Designing a minibinder against LSm1

The target is U6 snRNA-associated Sm-like protein LSm1 from Cyanidiaceae.

Target sequence: MSDALVDDLDKRVLVYLRDGRFFLGYLRSFDQYGNLTLEDATERVVVNDEAFADIPRGLQVFRGENVVLFGAVDSEQRELEFLRKLRRVTEEEIRRMEQAVAEDHAALRRRERLEWPAFDDGAL

Starting minibinder: SFFFFAFYYIVLIFLLVKSDKKAQKLLEKLVEAINDPKKYKKRLKKFMKYAKKNYDEEDFKYIMDLMKEHIEKSGSPNAPEFLEVLKEFQ

A model of the two together, with the target as the first chain:
């Protein structure tokens, strides 16, 4: 267990948190409780396989209980393949896109449960 | 014993399906079963079936490749068995 984490020190790691956020940064320390310290961390936000933003966050400490998984970046080719499918946007734009997705999902749930705002005749 | 290098690839899949809550839930359940080979196998089939139905061919192939990398590099003694499951979806 601890040997694998030692091997990841000073490597760039991708972290997935329980609240759904993703971070990239250099693993500088960990402890017996799984708390992690990342330097030069960025929060990576992705929407709909369309767009991403990397938001600088600097030095970040994550409590072990909030970390779902993390792993050292193992393939720059896979990283590049992932990012090339996406458009890089600003923090402001990615937040608007996240908001739009949340509104679409809420509207879809309303339509499925309660409302018939337009009759679907299938011909259109 | 469960801190394998392969988690990078599974986290990439989480990131790819971030906006798909059902895919996220299926993938989280898969990871929860990492120490129970029978549950893992069942949940792997369920995730891959969902992904094949709901993603276009290019994205599904990418998900498949990432899942193969995750399993191959996981250090699991059951990796061959799980890779056989993935062949059902190729």
């Amino acid at each position: 267990m601890s040997d694998a984490l030692v091997d990841d020190l000073d490597k760039r790691v991708l972290v997935y948190l329980r609240d759904g956020r993703f971070f990239l940064g250099y693993l500088r320390s960990f402890d017996q409780y799984g708390n992690l310290t990342l330097e030069d961390a960025t929060e990576r936000v992705v929407v709909n396989d369309e767009a991403f933003a990397d938001i600088p966050r600097g030095l970040q400490v994550f409590r072990g209980e909030n970390v779902v998984l993390f792993g050292a970046v193992d393939s720059e080719q896979r990283e590049l393949e992932f990012l090339r499918k996406l458009r890089r946007v600003t923090e402001e734009e990615i937040r608007r896109m996240e908001q739009a997705v949340a509104e679409d999902h809420a509207a879809l749930r309303r339509r499925e449960r309660l409302e018939w705002p337009a009759f679907d005749d299938g011909a259109l | 014993s469960f801190f394998f290098f392969a988690f990078y690839y599974i986290v990439l899949i989480f990131l790819l399906v971030k906006s798909d809550k059902k895919a996220q839930k299926l993938l989280e359940k898969l990871v929860e079963a990492i120490n129970d080979p029978k549950k893992y196998k069942k949940r792997l089939k369920k995730f891959m079936k969902y992904a094949k139905k709901n993603y276009d061919e290019e994205d599904f192939k990418y998900i498949m490749d990432l899942m193969k990398e995750h399993i191959e590099k996981s250090g699991s003694p059951n990796a061959p068995e799980f890779l056989e499951v993935l062949k059902e979806f190729q």

All structures here are computer predictions, and every outcome is calculated from the modelled interface rather than measured.

1. What does V11I do in the binder's first helix, where valine rests against the target's strand residues L14, F22 and L69? The modelled interface improves greatly. Isoleucine keeps those contacts and adds target Y16 and F70, while the binder shifts and loses a salt bridge from its K18 to target E98. The extra carbon probably fills this hydrophobic patch better. This design becomes the incumbent, the best so far and the base for the next round.

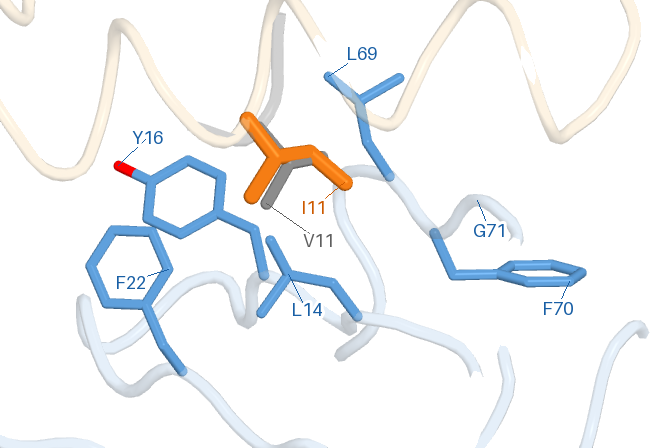
V11I is shown with target L14, Y16, F22, L69 and F70, the old side chain in gray, the new one in orange and target residues in blue. Dashes in these pictures mark polar contacts in a single prediction; a bond that most other predictions lack is treated as absent in the text.

2. Binder A6 lies in a loop with no lasting target contact, so what comes of A6N? The modelled interface improves, and N6 joins I11 in the incumbent. Asparagine lies against target G71 and hydrogen-bonds to the backbone of A72, plausibly anchoring the loop to that strand.

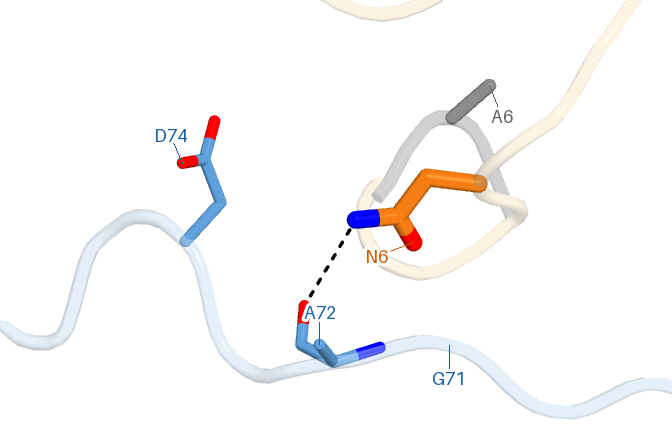
A6N is shown with target G71, A72 and D74.

3. How does I10E fare at a first-helix position that only grazes target L69? The modelled interface deteriorates sharply, and no reliable binding pose emerges. So faint a contact cannot explain this; the isoleucine may support the binder's own fold.

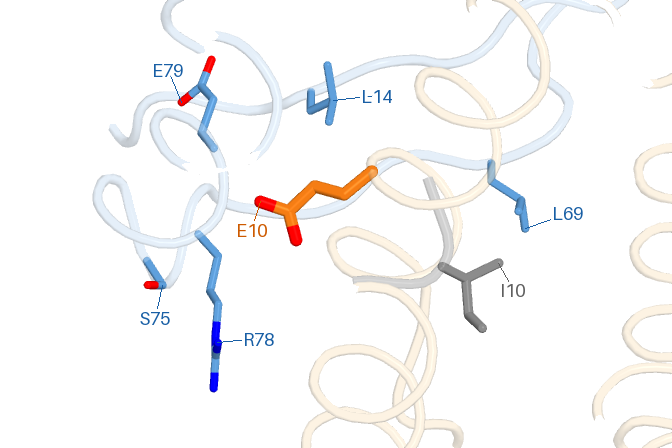
I10E, overlaid on the earlier pose, is shown near target L14, L69 and R78.

4. What follows from N6D, given that the binder's asparagine touches target G71 and bonds to the A72 backbone? The modelled interface deteriorates. Both contacts vanish, and the aspartate sits near target D74. Like charges probably repel, and aspartate lacks the amide's hydrogen-bond donor.

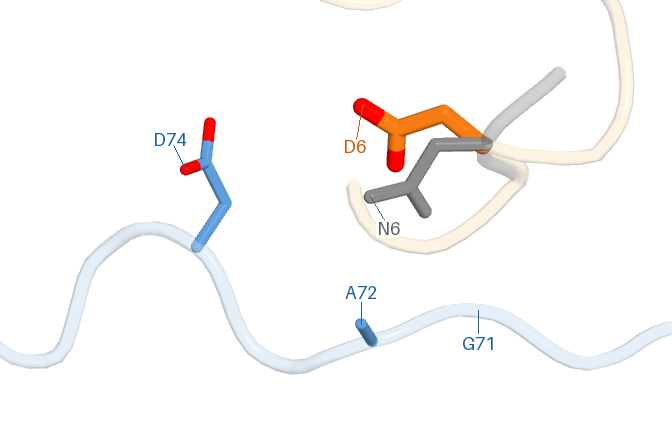
N6D is shown with target G71, A72 and D74.

5. What about I11A+K18L+K25D+E69Y? Binder I11 fills the hydrophobic patch, K18 touches target F22 and V46, K25 has no stable partner, and E69 pairs with target R78. A steep deterioration of the modelled interface follows, leaving the pose uncertain. Shrinking I11 is a likely cause in light of round 1, but the four mutations cannot be separated.

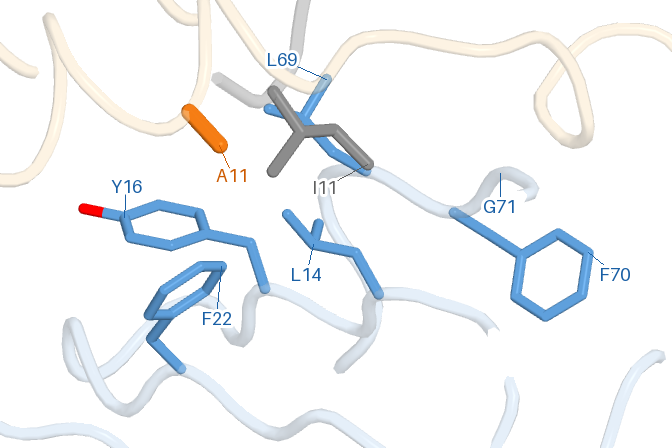
I11A is shown with target L14, Y16, F22, L69 and F70.

6. Does K22R matter, when this lysine in the binder's second helix has no steady hold on the target? The modelled interface deteriorates. Arginine finds no regular partner either, so the contacts offer no explanation.

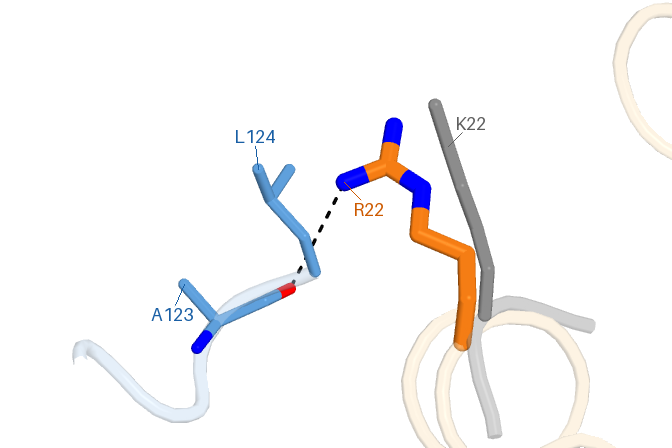
K22R is shown with target A123 and L124.

7. Where does F5S+Y8E+L12F+D59N lead? Binder F5 brushes target A4, Y8 spans target L14 and G71 through S75, L12 meets target L14 and R78, and D59 pairs with target K85. The modelled interface deteriorates severely, with no dependable pose. Replacing the Y8 ring with an acid near target D74 looks costly, though the other mutations may contribute.

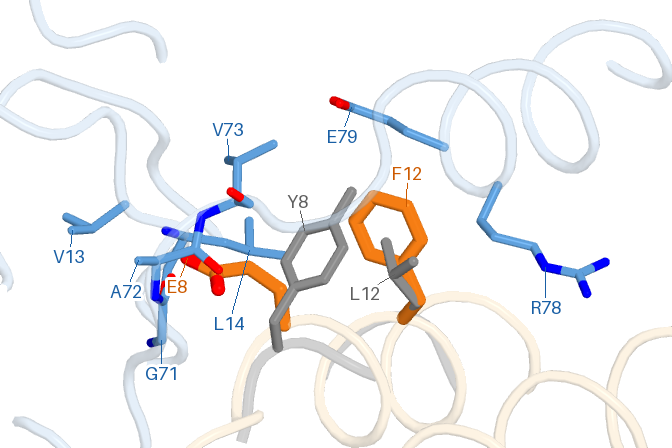
Y8E and L12F, overlaid on the earlier pose, are shown with target L14, G71, A72, V73 and R78.

8. What is the effect of F7K on a binder loop residue that leans on target L69? Here the modelled interface deteriorates. Lysine still reaches L69, but binder N6 no longer lies against target G71, nor binder Y62 against target R78. A flexible, charged chain probably covers leucine less well than a ring does.

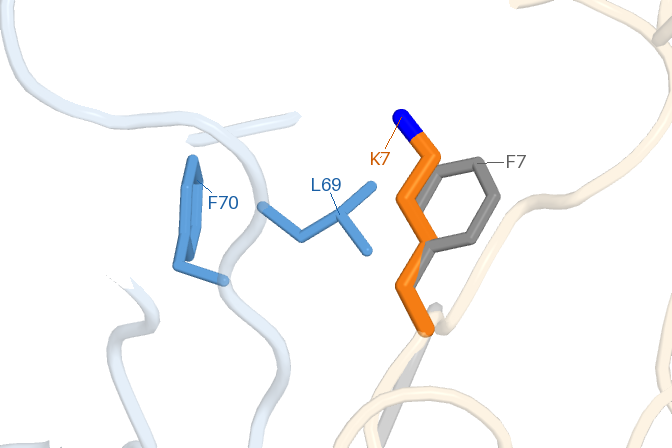
F7K is shown with target L69 and F70.

9. How does the binder respond to F5Y+F7Q+I11V+F14W? Its F5 skims target A4, F7 touches target L69, I11 fills the patch, and F14 meets target Y16, F22 and L69. The modelled interface deteriorates markedly. Binder Y5 gains packing on target A4 and L5, Q7 forms a backbone hydrogen bond with target F70, and W14 bonds to target Y16. However, W14 gives up F22 and L69, V11 gives up Y16 and F70, and binder N6 loses its bond to target A72. The new contacts apparently cannot repay these losses, which include undoing round 1.

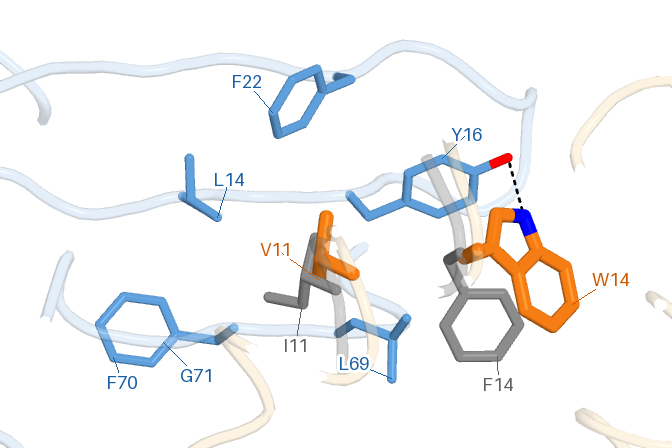
I11V and F14W are shown with target L14, Y16, F22, L69 and F70.

10. What happens with S19G, where the serine in the loop after the binder's first helix hydrogen-bonds to target D49? The modelled interface deteriorates heavily, and the binder cannot be placed with confidence. Glycine removes the hydroxyl and may also loosen the loop.

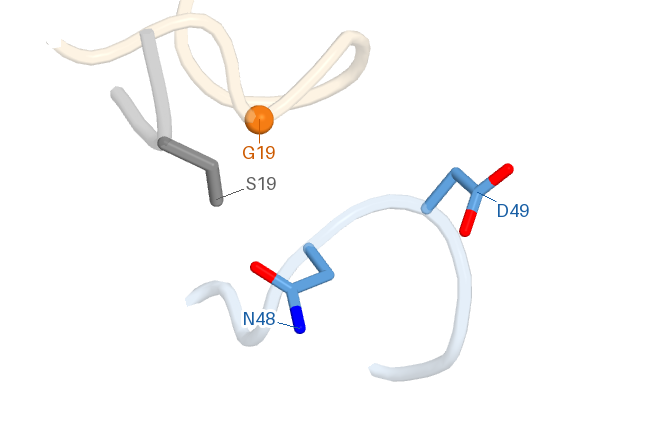
S19G is shown with target N48 and D49.

11. In the binder's fourth helix, Y62 lies against the target's helical R78, E81 and F82 and bonds to the R78 backbone; what does Y62W bring? The modelled interface deteriorates. Tryptophan contacts E81, F82 and K85 but leaves R78, and binder Y8 and L12 shed contacts too. The bulkier ring may disturb the neighbouring packing.

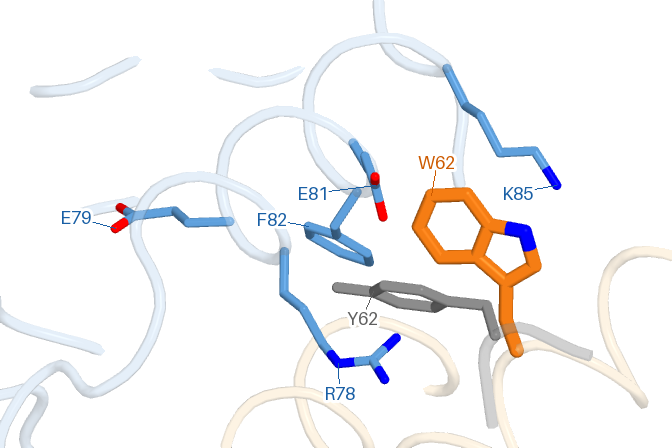
Y62W is shown with target R78, E81, F82 and K85.

12. What results from F7Y+Y8E+L16A+E58Y? Binder F7 touches target L69, Y8 covers target L14 and G71 through S75, L16 meets target F82, and E58 pairs with target K85. The modelled interface deteriorates drastically, and no trustworthy pose is found. Both designs carrying Y8E have now lost their pose, which casts suspicion on it without isolating it.

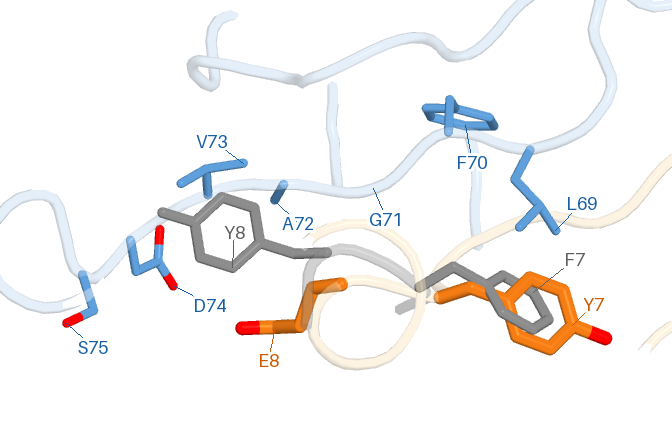
Y8E and F7Y are shown with target L69 through S75.

13. How does N6T+F7N+Y8V+L15I turn out? Binder N6, F7 and Y8 line the target from L69 to S75, while L15 touches target F22, R44, V46 and F82. The deterioration of the modelled interface is large. The binder moves, T6 and N7 merely graze the strand, and V8 keeps only target L14 and V73. Binder I15 trades target R44 and V46 for L14 and Y16. Weaker coverage of the strand and its adjoining loop is a plausible shared cause.

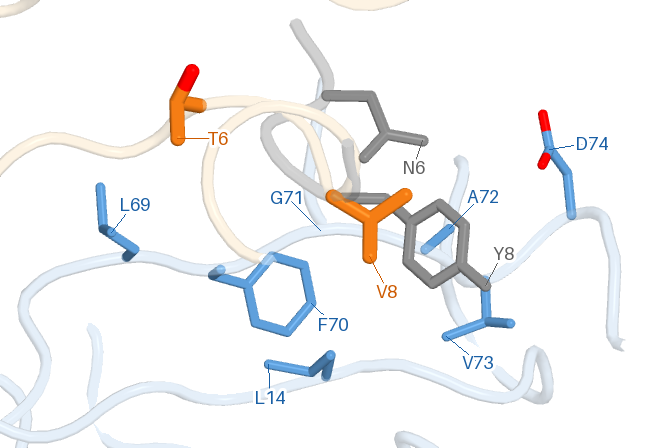
Y8V and N6T are shown with target L14 and L69 through D74.

14. What does K21Y change at a second-helix position with no consistent target contact? The modelled interface deteriorates. Tyrosine scarcely reaches target R109, and binder D59 ends up near target D49. That meeting of like charges may contribute, but the link is uncertain.

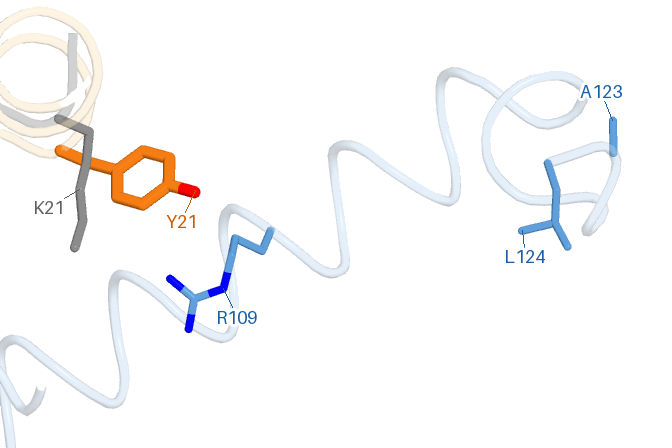
K21Y is shown with target R109, A123 and L124.

15. Binder I10 makes only glancing contact with target L69; what comes of I10R? The modelled interface deteriorates sharply, without a credible pose. Since glutamate did the same, this position probably needs hydrophobic character rather than either charge.

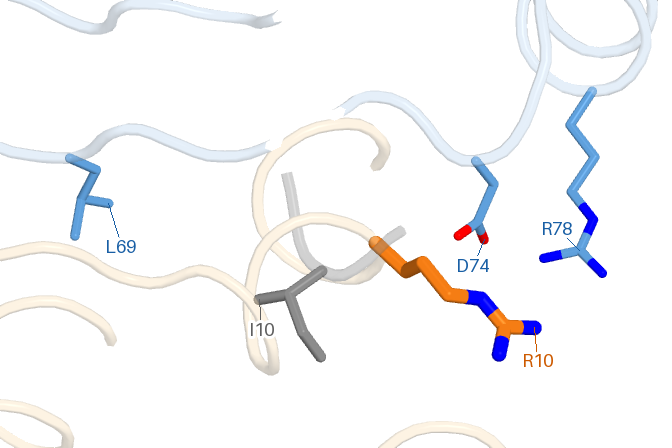
I10R is shown with target L69, D74 and R78.

16. What does Y8F+L15M+K25E+Y62F do? Binder Y8 and Y62 pack on the target and bond to its backbone at S75 and R78 respectively, L15 touches target F22, R44, V46 and F82, and K25 has no steady partner. The modelled interface improves, and all four mutations enter the incumbent. Binder F8 contacts target L14 and V73 through S75, M15 swaps target V46 for L14, F62 meets target E81, F82 and K85, and E25 remains unpaired. Both hydroxyl bonds are gone, suggesting that the rings matter more, although no single mutation can be credited.

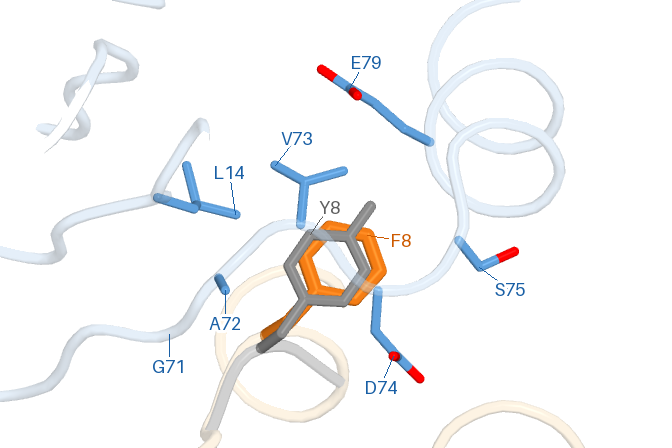
Y8F is shown with target L14, V73, D74 and S75.

The best design overall carries A6N+Y8F+V11I+L15M+K25E+Y62F, and its confidently modelled interface is greatly improved over the starting one.

Final minibinder: SFFFFNFFYIILIFMLVKSDKKAQELLEKLVEAINDPKKYKKRLKKFMKYAKKNYDEEDFKFIMDLMKEHIEKSGSPNAPEFLEVLKEFQ

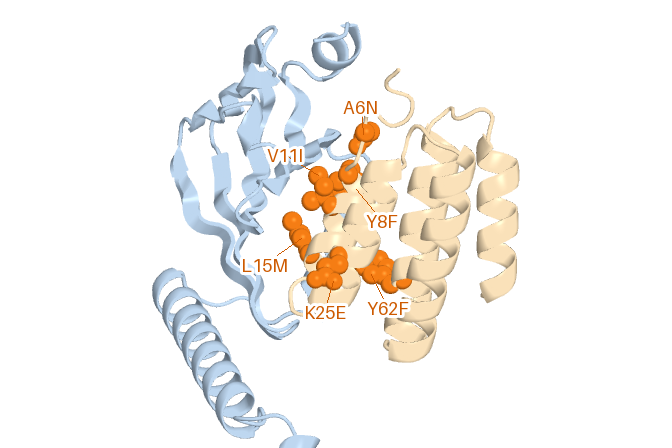
The whole final complex is shown with the target in pale blue, the binder in pale orange and the changed side chains as orange spheres.

What does this target want from a binder? The predictions favor hydrophobic coverage of its L14, Y16, F22, L69 and F70, with isoleucine at binder position 11, supported by phenylalanines at 7 and 14 and methionine or leucine at 15. They favor an aromatic ring at binder 8 beside target V73 through S75, and a neutral asparagine at 6 to bond with the target's A72 backbone.

Along the target's helix, the best model sets binder L16 and F62 against F82. Its acidic E58 and D59 pair with target K85, and D65 and E69 with target R78, though these salt bridges were never tested individually.

The predictions argue against charge at binder positions 6, 7 and 10, glycine at 19 and tryptophan at 62. Small or acidic residues at 8 also look unfavorable, but were seen only in combinations. Even binder positions with little target contact, such as 10, 21 and 22, cannot be assumed free to change.